User: A loop tryptophan beside a tyrosine marks this site on a bacterial short-chain alcohol dehydrogenase.

The target is: MIAHAVASDVSSADGCQAIIEAAAALGGADIFVSNAGTGSNETVAEAPDEKWYSYWDLHVMAAVRLSRSLADQMEVKGGGAMLMNVSICAVQPLWYEPIYNVTKAALLMFGKCLSVEMIKRNIRVNTLNPGLIRTPDWEKTARELAGDGWEDYLQKVADDNADIRRFGTIEELADFCVFLCSPRASYSVGSAYHVDGGMLKTV

The starting nanobody is: QWQLVESGGGLVQAGGSLRLSCTASGFIFRIHDMGWYRQTAGNEREWVAFIDIDGTIYYADSVKGRFTISRDNAKNTVYLQMNSLKPEDTAVYYCAALHRFRLKLSWGQGTPVTVSS

Co-folded model of the target and the binder:
Amino acid sequence: MIAHAVASDVSSADGCQAIIEAAAALGGADIFVSNAGTGSNETVAEAPDEKWYSYWDLHVMAAVRLSRSLADQMEVKGGGAMLMNVSICAVQPLWYEPIYNVTKAALLMFGKCLSVEMIKRNIRVNTLNPGLIRTPDWEKTARELAGDGWEDYLQKVADDNADIRRFGTIEELADFCVFLCSPRASYSVGSAYHVDGGMLKTV
Amino acid sequence: QWQLVESGGGLVQAGGSLRLSCTASGFIFRIHDMGWYRQTAGNEREWVAFIDIDGTIYYADSVKGRFTISRDNAKNTVYLQMNSLKPEDTAVYYCAALHRFRLKLSWGQGTPVTVSS
């Protein structure tokens, strides 16, 4: 496996340009996964305007800037696939993070709008809405904060939130991501896919 | 601006009691799991007690039966009642807040506790 890291702030145009140039230098992109993001914590009444703009740049403009240029690289190579990692919060808001909810909802709609244009260039675009995924960071945090009770703590988080009453595994999420980006998902165009163990209650 | 501010530390004789407080500002307190941790010089920070958003409580074995964690969401405050203090309880005590869905962990500045023999 060969991996090339490019340290860049994708919330800026210059940061996105560095990624686009690195991809071109490596022979052009075949698959683009937009995953940059971070949570927020605020009320609408108290959040300053600049926090809204910052999250818009990170969650929305990063995807916009990268996708439009990487699409050119993909088209030259005969097509490609894009996957936007959104969140179930795009359609089922958590009350304490309106900025995250709104910017992820915008990203969700952007993915659909992008798909309409990109399919003409043989580029499929889909979105993914993960729920609770059992990452190494979850395990590290639970052990650090709940000590010997860490497994009971994680089980309670799962019981409170996911209908399946467990976290999803990294492998479960990754298998779905790989499928959606592969030719095996050739009829999956402009759709949102939930991988959340039933956490989302909307239809 | 996020802040966690501990208070209530100080010097106490072995067998004595202290009550630590940690008050939060700049975030929505009631949705954070809260914990108390302690650190001696040159050592890693040690978990002491943890209380989640539903009030479920976990204690380190070394403090069970002596320390009690509680939270008051109306005052944005988590407490640590420390009874039957021992010299090995001497440390800087920190509170922490965890936003569980984003795994965002914030720490206070610490309050020193000294238990003299």

How do they meet?

Reply: All structures and binding effects here are computed predictions, not experimental findings. With each chain numbered sequentially, CDR1 lies against target W95 and Y96, and CDR2 faces target Y153 and K156. CDR3 reaches from target G39 to the helix carrying W138 and L145, whose end also meets the nanobody's framework.

User: Binder I31, in CDR1, rests against target W95 and Y96. Is I31→L a gain-of-affinity substitution?

Reply: Yes, predicted affinity improves, and this becomes the parent sequence. Leucine only grazes target Y96, but binder H32 gains a hydrogen bond to target N41. Other contacts fade, so the benefit may come from how the loops settle.

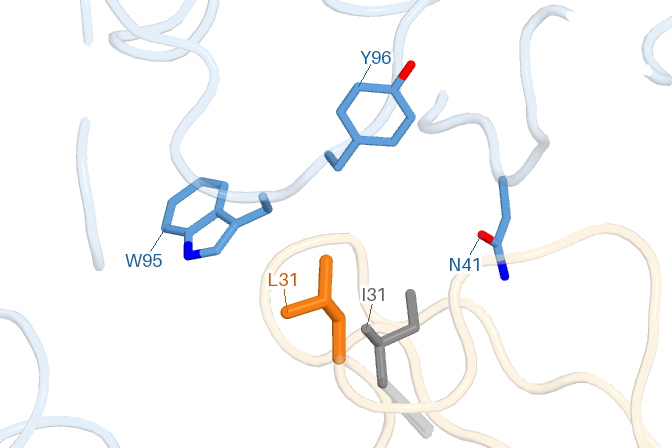
I31→L near target N41, W95 and Y96, with the old side chain gray, the new one orange and target residues blue. Each close-up shows one of several predicted models, with close polar atoms joined by dashes; the description keeps to bonds found in a majority of the models.

User: In CDR3, H99 touches target W95 and E97, while R102 forms a salt bridge with target E97 and hydrogen bonds to target S87 and Y100. By your best estimate, does H99→Y with R102→S strengthen, weaken or preserve binding?

Reply: It strengthens binding, by this estimate, and both are kept. Tyrosine meets target N41 and W95 and hydrogen-bonds to the Y96 backbone, while serine touches only target G39. Either the larger ring or relief from crowding could be responsible.

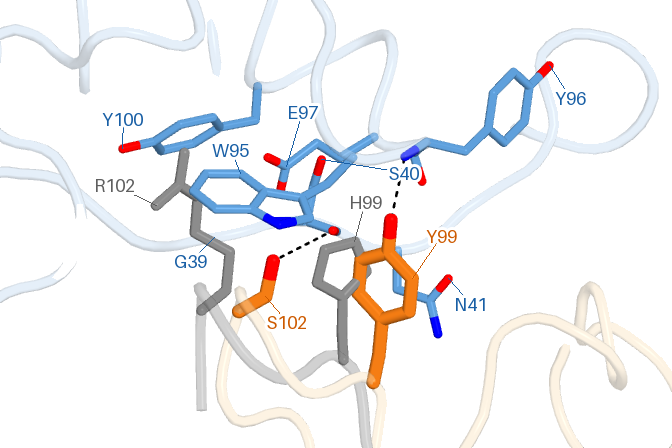
H99→Y and R102→S near target G39, N41, W95, Y96 and E97.

User: Binder L105 contacts target E144 and L145. Does L105→F damage the interface?

Reply: No, it is expected to benefit binding, and it joins the parent sequence. Phenylalanine keeps both contacts and adds target T141, probably because its broad ring covers more of the helix.

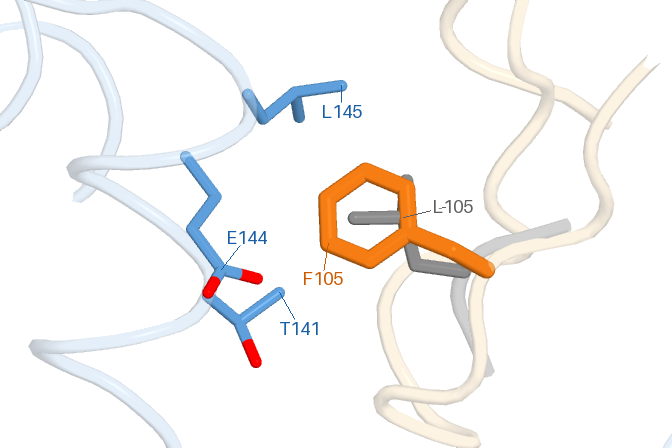
L105→F beside target T141, E144 and L145.

User: In CDR2, T56 grazes target K156, while binder S102 now touches target G39 and S40 and hydrogen-bonds to N41. Tell me whether T56→R with S102→R gains or loses affinity.

Reply: It is predicted to lose a great deal, and neither is kept. No reliable pose emerges, so contacts cannot explain the loss. Repulsion from target K156 and crowding near G39 are both possibilities.

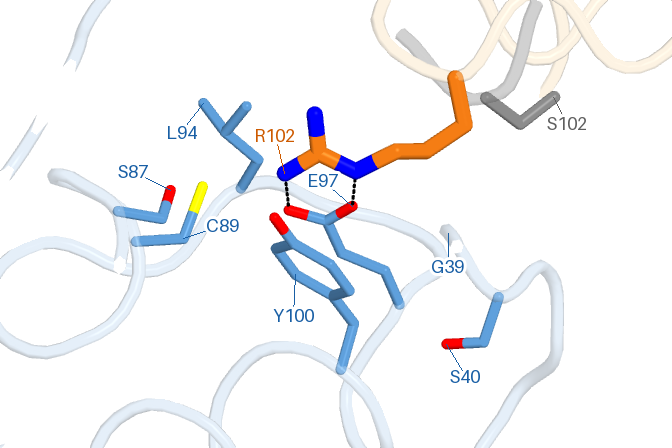
S102→R near target G39, S40, E97 and Y100.

User: Binder I28 lies against target T43, W95 and Y96, and binder D52 forms a salt bridge with target K156. What happens with I28→N and D52→G?

Reply: Predicted binding deteriorates sharply, so the parent sequence stands. Asparagine barely reaches target W95, and glycine has no lasting contact. Losing either the hydrophobic cover or the charge pair could be costly.

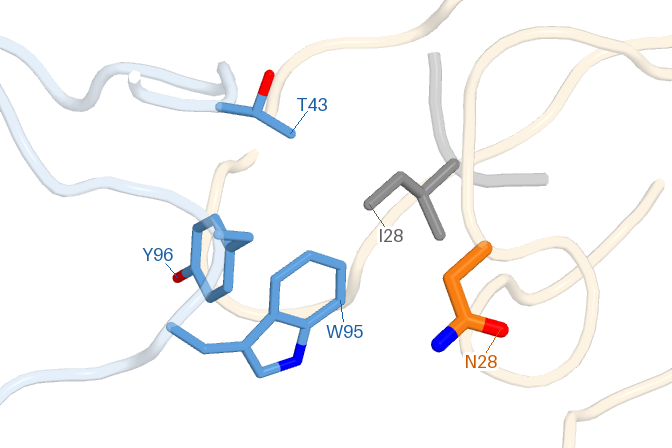
I28→N beside target T43, W95 and Y96.

User: In CDR2, Y58 touches target G149 and hydrogen-bonds to D152. Does Y58→F raise affinity?

Reply: No, it greatly reduces predicted affinity and is dropped. Phenylalanine meets target D152 without a hydroxyl to offer, and hydrogen bonds to target Y96 and E97 disappear elsewhere. A wholly nonpolar ring may be a poor neighbor for that carboxylate.

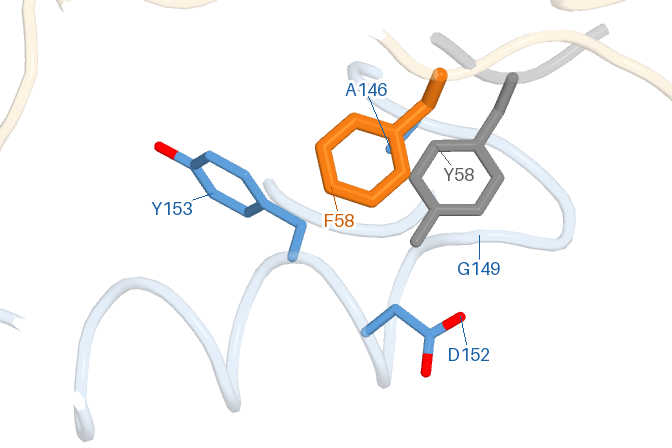
Y58→F near target G149, D152 and Y153.

User: Binder Y99 contacts target N41 and Y96 and hydrogen-bonds to E97, while binder F101 sits against target L94, W138 and N161. What is your estimate for Y99→H with F101→I?

Reply: The pair weakens binding, by this estimate, and is discarded. Histidine bonds to the backbone of target S40 and W95, and isoleucine shifts to target W95, E97 and Y100. Leaving the hydrophobic patch at target W138 may hurt, though this round cannot separate the substitutions.

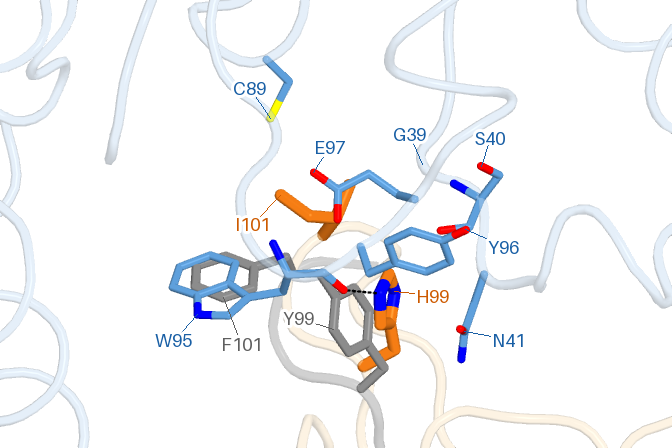
Y99→H and F101→I near target S40, N41, W95 and E97.

User: Binder D54 pairs with target K156 but lies near the like-charged D160, and binder F105 covers target T141, E144 and L145. Would D54→P with F105→R harm the interface?

Reply: Yes, modelled binding suffers badly, and neither carries forward. The pose is too uncertain to read contacts from. Proline removes a charge and may distort CDR2, while arginine may cover the helix poorly.

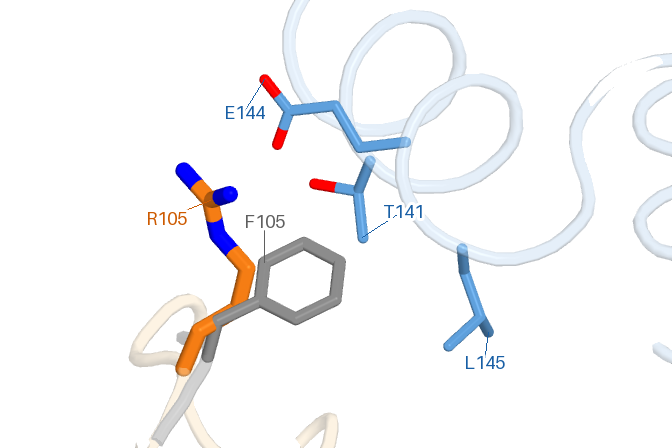
F105→R near target T141, E144 and L145, with the variant laid onto the parent's pose.

User: Binder L31 rests on target W95 and Y96, and binder S102 hydrogen-bonds to target N41. Does L31→D with S102→R gain or lose affinity?

Reply: It loses heavily in the prediction, leaving the parent sequence unchanged. Aspartate hardly touches target W95, while arginine forms a salt bridge with target E97. Charge beside the aromatic rings, bulk at binder position 102, or both may outweigh that bridge.

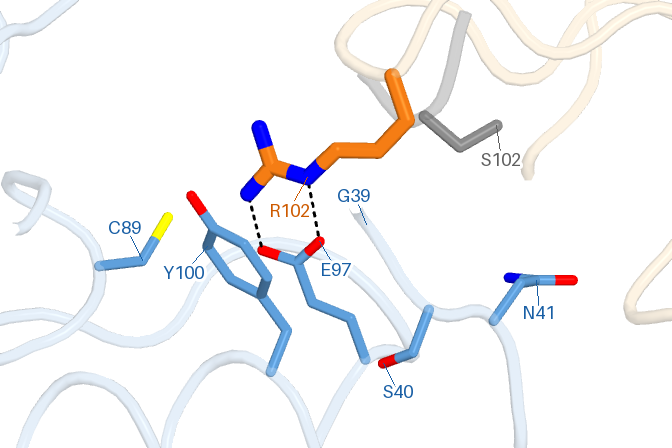
S102→R beside target G39, N41, E97 and Y100.

User: In CDR2, I53 has no lasting contact and T56 only brushes target K156. What happens when the binder carries I53→K and T56→V?

Reply: Binding is predicted to improve, and both are kept. Lysine finds no steady partner, while valine rests against target K156. Valine may suit that side chain's hydrocarbon stretch, but neither substitution is tested alone.

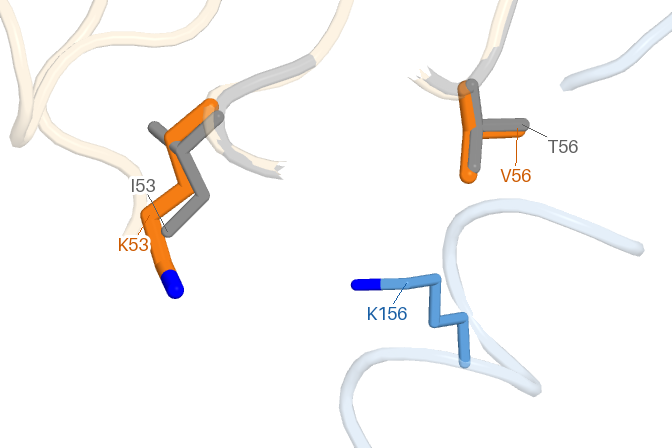
I53→K and T56→V with target K156.

User: Binder R100 hydrogen-bonds to target Y153, touches V157 and sits near the positive K156. Is R100→V a gain-of-affinity substitution?

Reply: No, it reduces predicted affinity, so the parent sequence stays. Valine contacts target W138 and Y153 but cannot form the side-chain hydrogen bond, and binder S102 loses its bond to target N41. In this background, the new packing apparently fails to compensate.

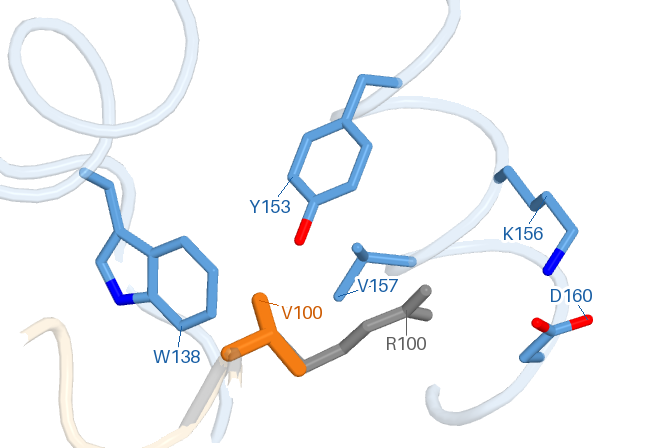
R100→V near target W138, Y153, K156 and V157.

User: In CDR1, D33 touches target L145 and hydrogen-bonds to Y153, while binder S102 bonds to target N41. Would you expect D33→G with S102→R to strengthen, weaken or preserve binding?

Reply: It weakens binding greatly, by this estimate, and is rejected. There is no dependable pose to explain why. Glycine gives up the aspartate's hydrogen bond and may loosen CDR1, while arginine may again fit poorly.

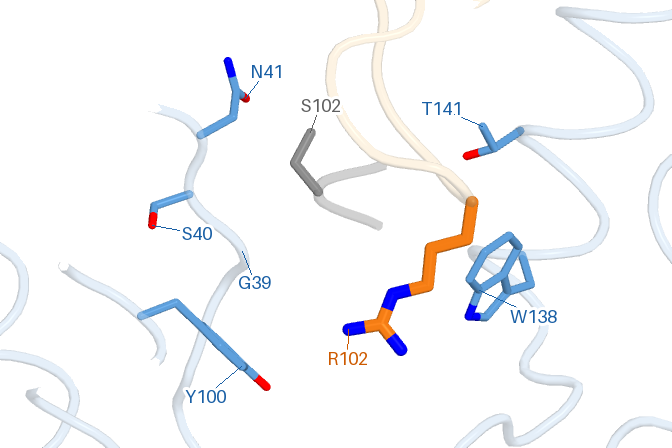
S102→R near target G39, S40 and N41, with the variant superimposed on the parent's pose.

User: Binder Y58 now rests against target G149 and D152, and binder R100 still bonds to target Y153. Does Y58→G with R100→V damage the interface?

Reply: No, predicted binding benefits, and both are kept. Glycine makes no steady contact, and valine again meets target W138 and Y153. Since R100→V alone does worse in the same parent sequence, Y58→G makes the difference, at least alongside valine. The contacts do not show why. Removing the ring may let the binder settle, whereas phenylalanine keeps the bulk without the hydroxyl.

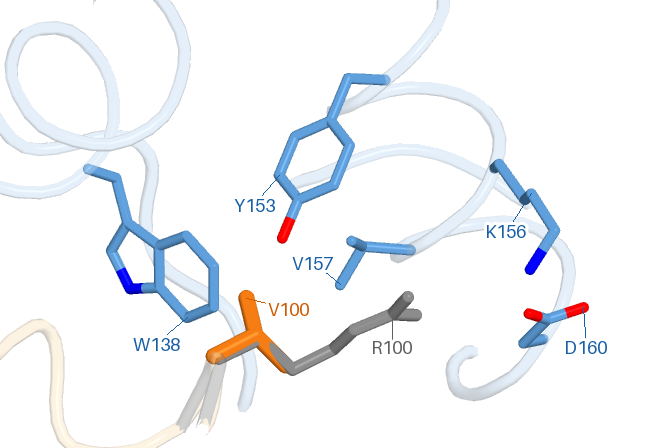
R100→V beside target W138, Y153, K156 and V157.

User: Binder I28 contacts target T43, W95 and Y96, and binder Y99 contacts target N41, Y96 and E97. Tell me whether I28→L with Y99→G gains or loses affinity.

Reply: It loses predicted affinity and is set aside. Leucine keeps target T43 and W95 but lets go of Y96, and glycine only skims target N41 and Y96, with no bond to E97. Thinner coverage of that loop, from either substitution, is a plausible cause.

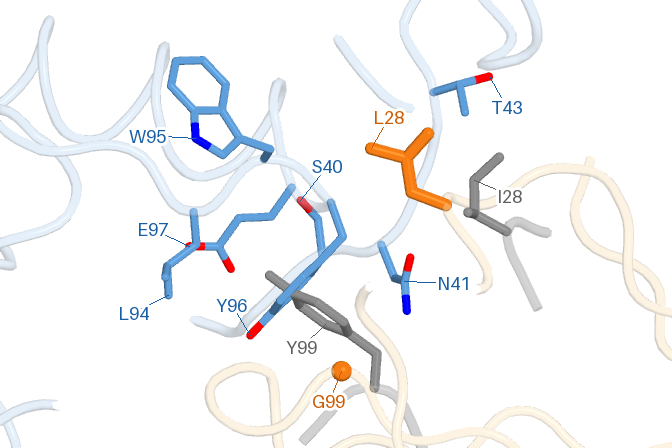
I28→L and Y99→G near target N41, T43, W95, Y96 and E97.

User: Binder V100 touches target W138 and Y153, and binder F101 meets target L94, W138 and N161. What happens with V100→Q and F101→R?

Reply: Computed binding deteriorates steeply, and neither is kept. Glutamine moves to target V157, arginine takes phenylalanine's place and reaches target M199, and binder I28 loses target T43 and Y96. Polar side chains probably suit this largely hydrophobic patch poorly, though their separate effects are unknown.

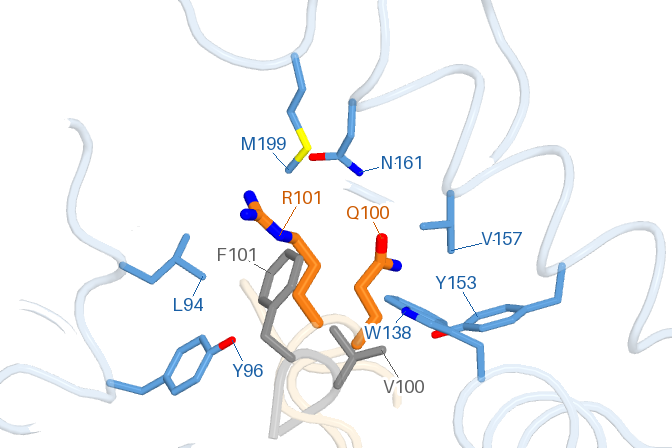
V100→Q and F101→R near target L94, W138, V157, N161 and M199.

User: Which design is best overall?

Reply: The one from the Y58→G and R100→V round, which also carries I31→L, I53→K, T56→V, H99→Y, R102→S and L105→F. It is predicted to bind far better than the start, with a confidently modelled interface.

Its sequence is: QWQLVESGGGLVQAGGSLRLSCTASGFIFRLHDMGWYRQTAGNEREWVAFIDKDGVIGYADSVKGRFTISRDNAKNTVYLQMNSLKPEDTAVYYCAALYVFSLKFSWGQGTPVTVSS

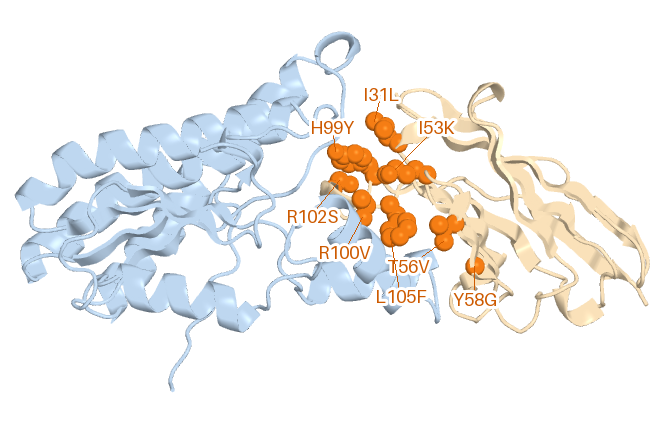
The final complex, with the target pale blue, the binder pale orange and side chains that differ from the start as orange spheres.

User: What does this target want from a binder?

Reply: The predictions favor hydrophobic cover in three places: binder I28 and L31 on target W95 and Y96, binder V100 and F101 around target W138, and binder F105 on the helix bearing target L145. Polar contacts border these, with binder Y99 bonding to target E97, binder D33 to target Y153, and binder D52 and D54 pairing with target K156. Only L31 and F105 improve predicted binding as lone substitutions, and V100 is favored only together with G58.

The predictions also favor a small serine at binder position 102 over arginine, although that change never appears alone. They argue against phenylalanine at binder position 58 and, on the evidence of paired substitutions, against removing those acidic partners or placing polar or charged side chains at binder positions 28, 31, 101 and 105.